Editing an antibody against protocadherin gamma-C4

The starting design is an antibody Fv with no reliably predicted position on its target, a cadherin domain of human protocadherin gamma-C4. All structures and outcomes here are computed, and none is confirmed by experiment.

Target sequence: PGSLCPQALPPSVGAGHLITKVTAVDLDSGYNAWVSYQLLEAPDPSLFAVSRYAGEVRTAVPIPADLPPQKLVIVVKDSGSPPLSTSVTLLVSLEEDTHPVVPDL

Starting design: VH: QVQLVQSGAEVKKPGASVKVSCKGSGYTFSLRNIHWVRQAPGQRLEWIGEILPFGGFIKYNQKFKGRVTLTVDISASTAYMELSSLRSEDTAVYYCARQQFLEGILVLIWGQGTLVTVSS VL: DVVMTQSPLSLPVTPGEPASISCRSSQSLLNFYGTSDLNWYLQKPGQSPQLLIYGASNRFSGVPDRFSGSGSGTDFTLKISRVEAEDVGVYYCMQDYYALPTFGQGTKVEIK

Co-folded model of the target and the binder:
Amino acid sequence: PGSLCPQALPPSVGAGHLITKVTAVDLDSGYNAWVSYQLLEAPDPSLFAVSRYAGEVRTAVPIPADLPPQKLVIVVKDSGSPPLSTSVTLLVSLEEDTHPVVPDL
Amino acid sequence: QVQLVQSGAEVKKPGASVKVSCKGSGYTFSLRNIHWVRQAPGQRLEWIGEILPFGGFIKYNQKFKGRVTLTVDISASTAYMELSSLRSEDTAVYYCARQQFLEGILVLIWGQGTLVTVSS
Amino acid sequence: DVVMTQSPLSLPVTPGEPASISCRSSQSLLNFYGTSDLNWYLQKPGQSPQLLIYGASNRFSGVPDRFSGSGSGTDFTLKISRVEAEDVGVYYCMQDYYALPTFGQGTKVEIK
Repeated sequence: PGSLCPQALPPSVGAGHLITKVTAVDLDSGYNAWVSYQLLEAPDPSLFAVSRYAGEVRTAVPIPADLPPQKLVIVVKDSGSPPLSTSVTLLVSLEEDTHPVVPDL
Repeated sequence: QVQLVQSGAEVKKPGASVKVSCKGSGYTFSLRNIHWVRQAPGQRLEWIGEILPFGGFIKYNQKFKGRVTLTVDISASTAYMELSSLRSEDTAVYYCARQQFLEGILVLIWGQGTLVTVSS
Repeated sequence: DVVMTQSPLSLPVTPGEPASISCRSSQSLLNFYGTSDLNWYLQKPGQSPQLLIYGASNRFSGVPDRFSGSGSGTDFTLKISRVEAEDVGVYYCMQDYYALPTFGQGTKVEIK
């Protein structure tokens, strides 16, 4: 639930790539069936989209080849009055090729 | 640049339906909710509903449920709002708006609006 | 439904003077991380609404620093330190903290 979740992206991923789906148990009982999701924090929030009611976290644009690790904080909010909330943290980073060789000069 | 361009003004008779279009550009259309809001003369802005193009999740304001239908055509980057059984009270400017989050706060980026006039 | 109440509803101003608009929410908009989910929009004559302030106090990109927002929970204020002719229009507060987004009545700012 609130733990850090690492996520790896392939290099050269385009827009619309599913990173993960966040699923939350309803925090409130009764008629509050709707749970919403929103991106609270990211180093570059323009790179990501969070579906408000399905919890899908996707790339919003083609991802730069040199993207540094992105720590995303997703807020999960129910429809209570007042709403109850929690957060999920994702660490998104690019996959690297195995054993890159960099000659020393 | 993000743009939302809506269809032109319409004049309708009571009992008819109207379908307003909203074409989005400058962003990944399928991944951002489109909201619909109207403003009748002298009245508050009223939220009608929202749709996420990919996956098709829709939420309606209960006031309009049963008369409003939200749809999208992802290949055309266009959202639609259809309002049926029109009454004179439905005369309003209808806006589409794209959802955006700024530091966890939902904000709206609005289209230019579409005047719908219902008169006999 | 959360009721948003603005005052005044009409605000004639002299250019160069300050203006202040109040917005009150029937329920608290303070979220669990300490921000109030309250936005201000300006609808200039003949235009669609445009964002001025988000999260009660944050100016949107390109908004002049004469605009400021303050308040938390249920009581919010938008201030214009020196009104200019281009600031005329209708100002709306909006909440999206609760399931049904709602707007204030609007405050019409005009040159007297």

HC and LC mark the binder's heavy and light chains, each numbered sequentially. Every trial is compared with the template, the best design so far, and edits carry forward only when they improve on it.

Problem 1. Would HC R32Q with HC F57R make the binder better?

Solution. Probably not; the pair looks worse. These positions lie in CDR-H1 and CDR-H2, but neither design docks convincingly, so contacts cannot explain the decline.

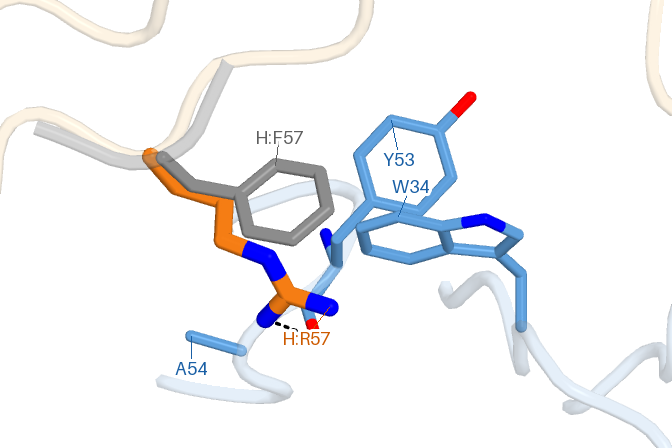
HC F57R is shown with the old side chain gray, the new one orange, and target W34, Y53 and A54 blue. Throughout, dashed lines are the polar contacts of just the one model drawn; the description keeps to bonds found in a majority of the models.

Problem 2. Would HC Q99W count as an affinity-maturing change?

Solution. No, it erodes predicted affinity. A bulky ring replaces a polar amide in CDR-H3, and the binder's placement stays too uncertain to suggest a cause.

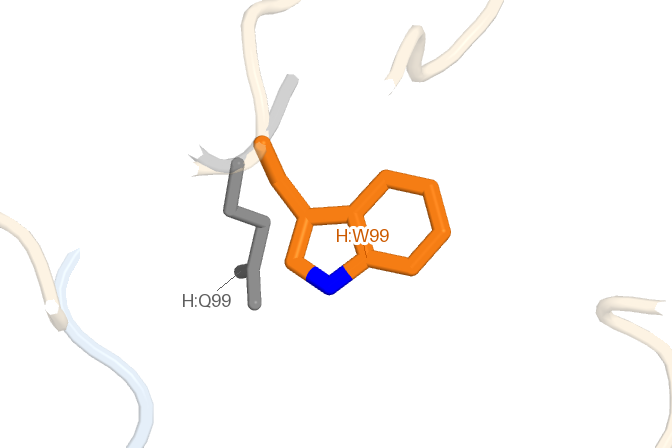
HC Q99W is shown with the old binder laid onto the new pose and no target residue near enough to draw.

Problem 3. Should HC L52D go into the affinity-maturation round?

Solution. Yes; it boosts predicted binding greatly and enters the template. The binder now has a well-defined position, although this CDR-H2 aspartate only grazes target S51 and R52. A small acid plausibly suits the surroundings of a positive arginine better than a greasy leucine does.

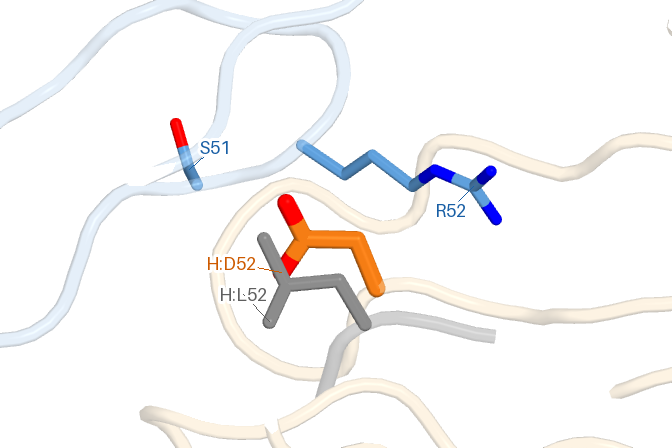
HC L52D is shown with target S51 and R52.

Problem 4. Is the LC D96I variant a poorer binder than the template?

Solution. Yes, it is predicted to be far poorer. The CDR-L3 aspartate forms a salt bridge with target R52, which isoleucine cannot do. The variant has no dependable placement, suggesting that this charge pair anchors the complex.

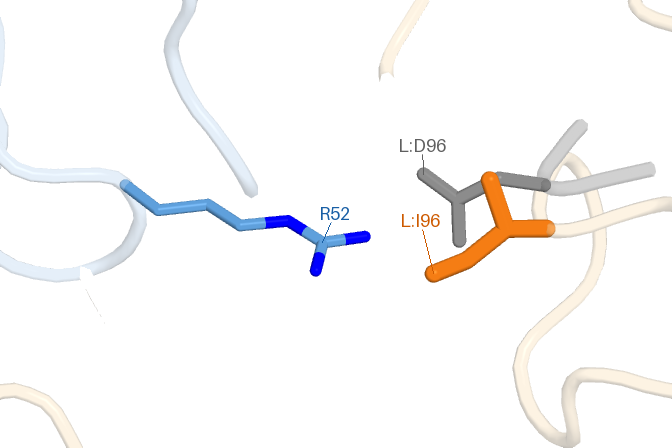
LC D96I is shown with target R52.

Problem 5. Rate HC D52M: helps, hurts, or neutral?

Solution. It hurts predicted binding badly. Light contact with target S51 and R52 gives way to uncertain docking. Methionine and leucine both fare poorly here, so the position seems to need aspartate's charge, its small size, or both.

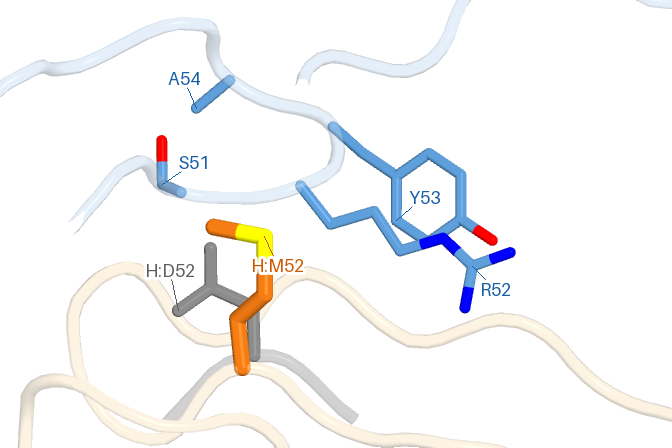
HC D52M is shown with target S51, R52, Y53 and A54.

Problem 6. True or false: HC F101L would boost affinity for the target.

Solution. False; predicted affinity goes down. Both side chains rest against target Q38 from CDR-H3, so the contacts leave the loss unexplained. Perhaps a flat ring covers this strand better than branched leucine.

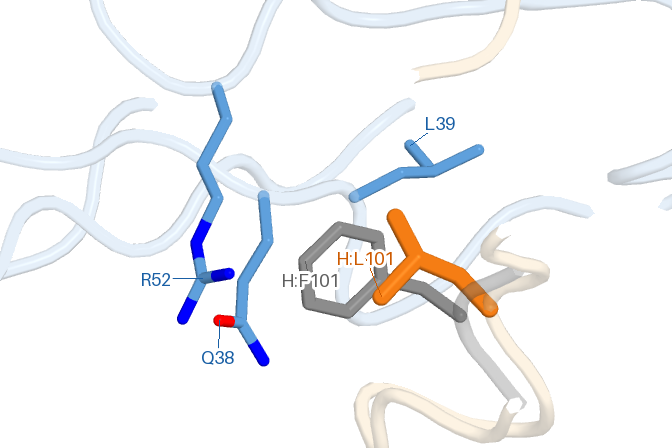
HC F101L is shown with target Q38, L39 and R52.

Problem 7. Would HC E50A make the binder better?

Solution. Probably not; it looks far worse. This CDR-H2 glutamate lies against target R52 and Y53, making a salt bridge to the first and a hydrogen bond to the second. Alanine's methyl group can make neither, which likely explains why the binder no longer settles.

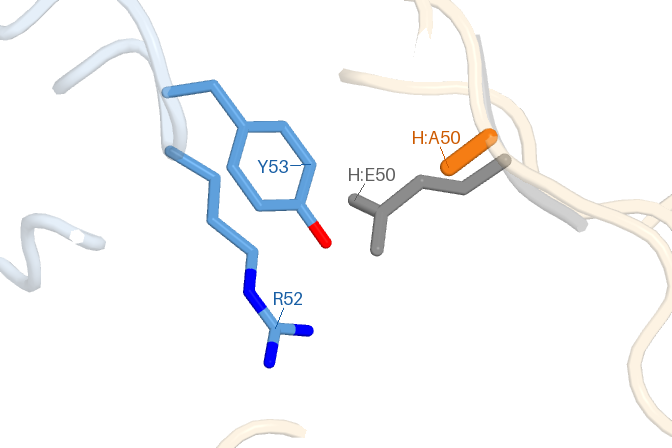
HC E50A is shown with target R52 and Y53.

Problem 8. Would HC G104E be considered an affinity-maturing change?

Solution. No, it sharply erodes modelled affinity. This CDR-H3 position keeps its backbone hydrogen bond to target Q38 and adds contact with target L40, but HC L31 loses its hold on target G16 and R58. Making room for a side chain may shift the binder at a cost elsewhere.

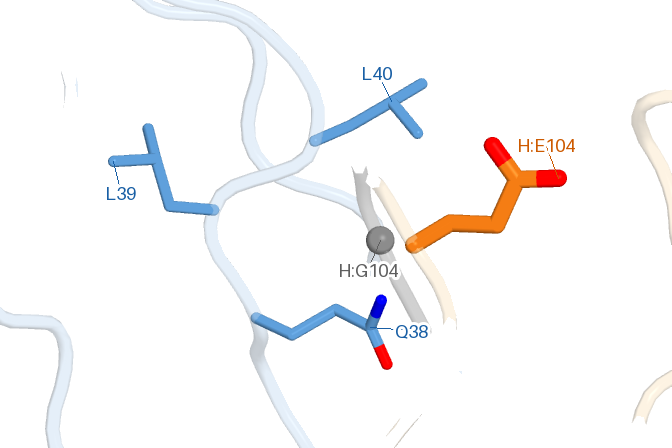
HC G104E is shown with target Q38, L39 and L40.

Problem 9. Should LC A99F go into the affinity-maturation round?

Solution. Yes; it improves computed binding and joins the template. In CDR-L3, alanine only brushes target S79, whereas phenylalanine meets target W34, a plausible gain from pairing aromatic rings. Meanwhile HC F57 trades target W34 for A54, and LC Y98 reaches target P82.

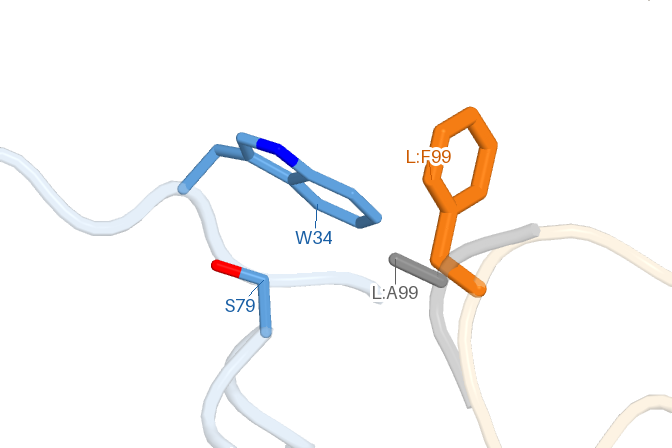
LC A99F is shown with target W34 and S79.

Problem 10. Is the HC F54E variant a poorer binder than the template?

Solution. Yes, it is expected to be poorer. The CDR-H2 ring leans on target R58. Glutamate makes a salt bridge with that arginine but also sits near the negative target E56. Repulsion and lost ring packing probably outweigh the new bond.

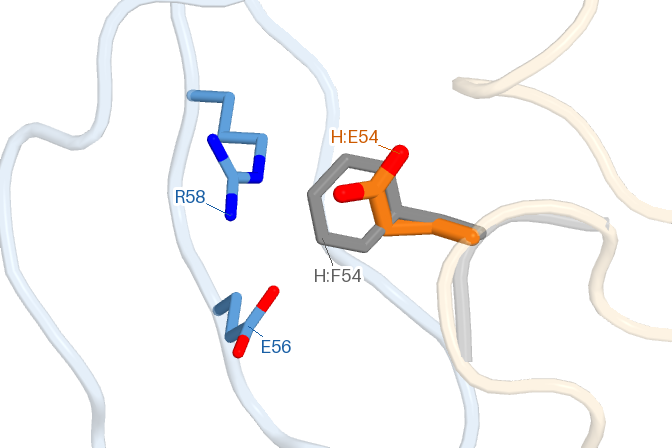
HC F54E is shown with target E56 and R58.

Problem 11. Rate HC I105S: helps, hurts, or neutral?

Solution. It is predicted to be about neutral, so the template stands. Neither residue touches the target consistently, which may be why this CDR-H3 position accepts both a greasy and a small polar side chain.

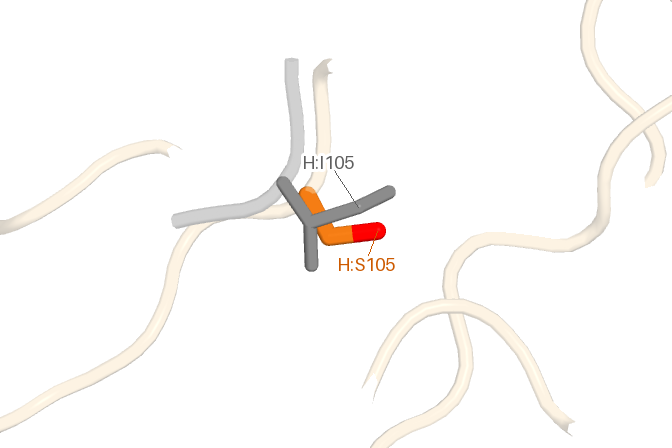
HC I105S is shown with no target residue near enough to draw.

Problem 12. True or false: LC F99S would boost affinity for the target.

Solution. False; computed affinity falls. Serine gives up target W34 and, like alanine, only skims target S79. HC K59 also loses target W34 and Y53, and LC Y98 loses target P82. HC F57 returns to target W34 and LC Q27 gains a hydrogen bond to target S81, but these apparently cannot make up for the ring.

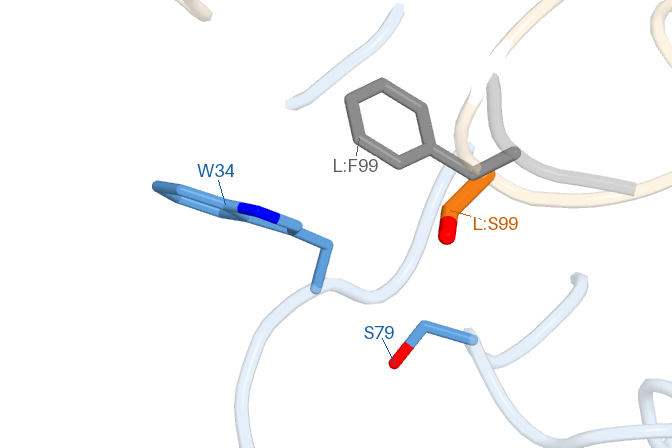
LC F99S is shown with target W34 and S79.

Problem 13. Would HC F101L make the binder better now that the template carries LC F99?

Solution. Probably not; it again looks worse. Here phenylalanine contacts target Q38 and R52, while leucine contacts target Q38 and L39. HC E50 and HC L106 gain packing against target R52, but the backbone hydrogen bond between LC D96 and target K77 disappears. The ring seems the better fit in both templates.

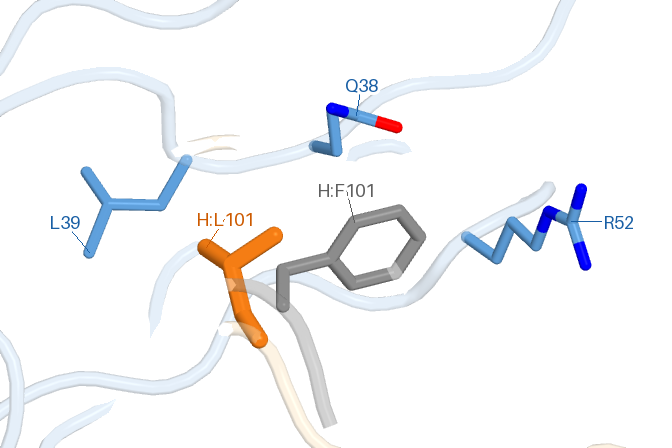
HC F101L is shown with target Q38, L39 and R52.

Problem 14. Would HC E50L with HC F54Q count as affinity-maturing?

Solution. No, the pair severely erodes predicted affinity. It removes the acid that bonds to target R52 and Y53 and the ring that covers target R58, and docking becomes unreliable. Both positions suffered from earlier single edits, so either could contribute.

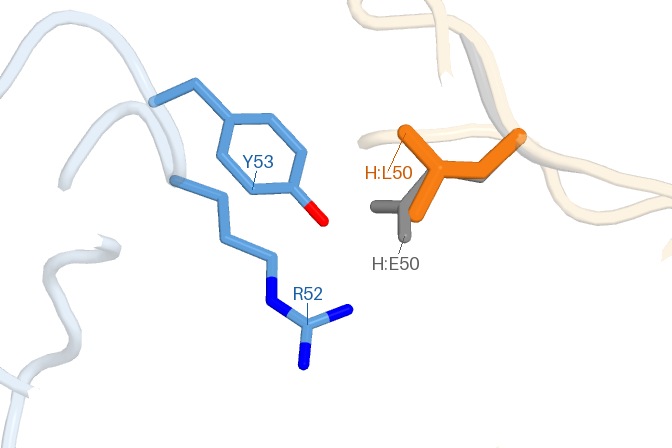
HC E50L is shown with target R52 and Y53, the variant laid onto the template's pose.

Problem 15. Should HC T28V with LC F32Y go into the affinity-maturation round?

Solution. They are optional; modelled binding seems unaffected, and the template stays. In CDR-H1, valine, like threonine, just reaches target A15 and A60. In CDR-L1, tyrosine keeps the ring's contacts with target V75, S85 and T86 and adds hydrogen bonding to target S87. Such bonds may merely replace those made with water.

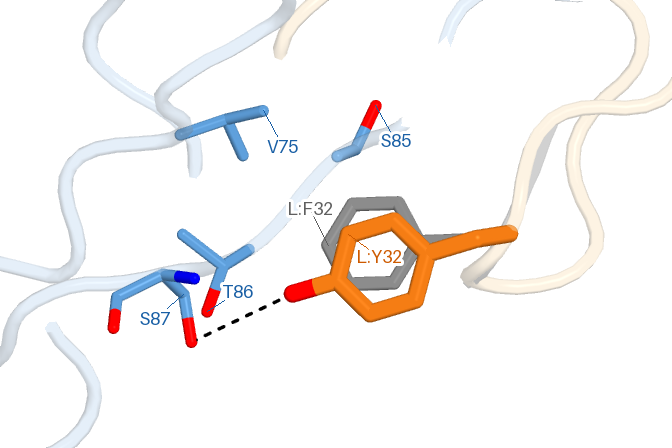
LC F32Y is shown with target V75, S85, T86 and S87.

Problem 16. Is the variant with HC R32W and HC F57I a poorer binder than the template?

Solution. No, it is predicted to be better, and it becomes the template. The arginine only grazes target F48, A49 and A60, whereas tryptophan settles against target A49, a nonpolar partner. Isoleucine keeps the old ring's contact with target Y53 but drops target A54, and HC G104 gains a hydrogen bond to target L39, backbone to backbone. Neither edit is tested alone, so the credit belongs to the pair.

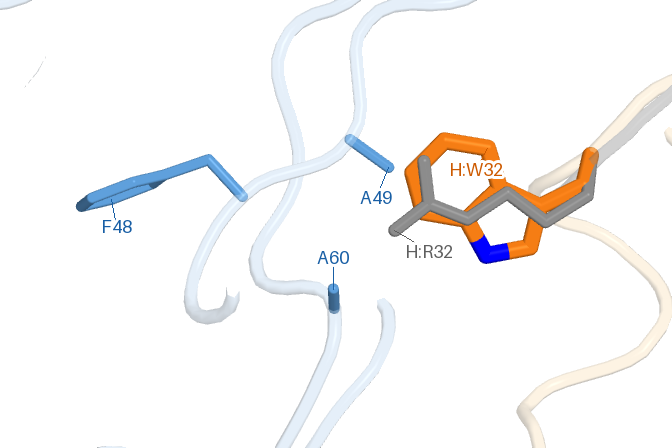
HC R32W is shown with target F48, A49 and A60.

Problem 17. Rate HC N33Y: helps, hurts, or neutral?

Solution. It hurts predicted binding. The CDR-H1 asparagine lightly touches target R52 and Y53. Tyrosine presses on both and on target S51, with hydrogen bonds to that serine and the target Y53 backbone, while HC E50, Q99 and L106 gain packing on target R52. The added contacts do not explain the loss, though crowding is possible.

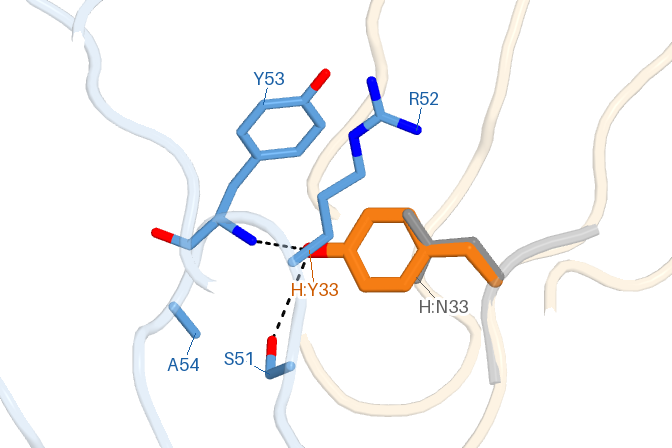
HC N33Y is shown with target S51, R52, Y53 and A54.

Problem 18. True or false: LC Y97R would boost affinity for the target.

Solution. False; predicted affinity drops steeply. The CDR-L3 tyrosine lies against target K77 and P83 and makes a backbone hydrogen bond to that lysine. Arginine keeps only the proline contact, perhaps because the lysine repels its positive charge.

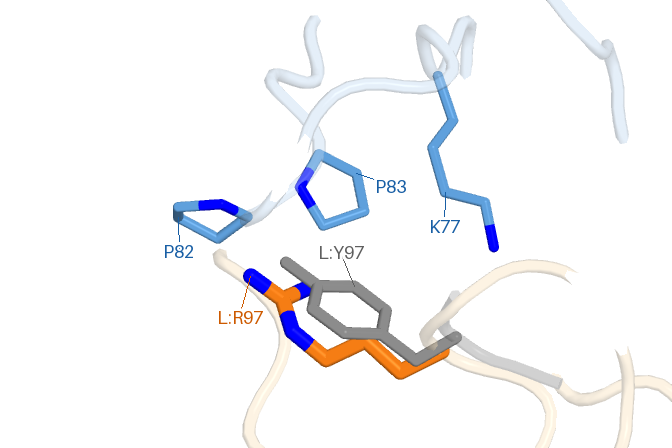
LC Y97R is shown with target K77, P82 and P83.

The best design overall comes from trial 16 and carries HC R32W, HC L52D, HC F57I and LC A99F. It ranks far above the start, and its interface is predicted with confidence.

Final design: VH: QVQLVQSGAEVKKPGASVKVSCKGSGYTFSLWNIHWVRQAPGQRLEWIGEIDPFGGIIKYNQKFKGRVTLTVDISASTAYMELSSLRSEDTAVYYCARQQFLEGILVLIWGQGTLVTVSS VL: DVVMTQSPLSLPVTPGEPASISCRSSQSLLNFYGTSDLNWYLQKPGQSPQLLIYGASNRFSGVPDRFSGSGSGTDFTLKISRVEAEDVGVYYCMQDYYFLPTFGQGTKVEIK

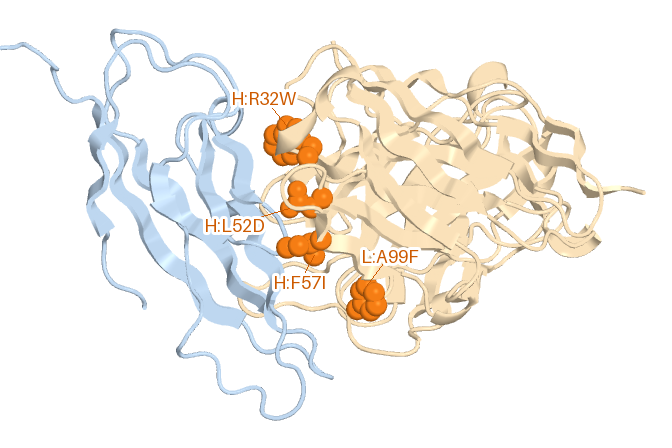
The final complex is shown with the target pale blue, the binder pale orange, and side chains that differ from the start as orange spheres.

Against this target, the predictions favor acids around target R52: HC E50 and LC D96 for salt bridges, with the small HC D52 nearby. They also favor aromatic rings, with LC F99 on target W34, LC Y97 on target K77 and P83, HC F101 on target Q38 and R52, and HC F54 on target R58. HC W32 and HC I57 are favored as a pair, and glycine suits HC 104, whose backbone meets a target strand. HC 105 appears tolerant, as do HC 28 and LC 32 for the conservative pair tried.

The predictions argue against replacing those acids with nonpolar residues, shrinking the rings at LC 99 and HC 101, or adding bulk at HC 33 and HC 104. They also disfavor an acid beside target E56 or a positive charge beside target K77.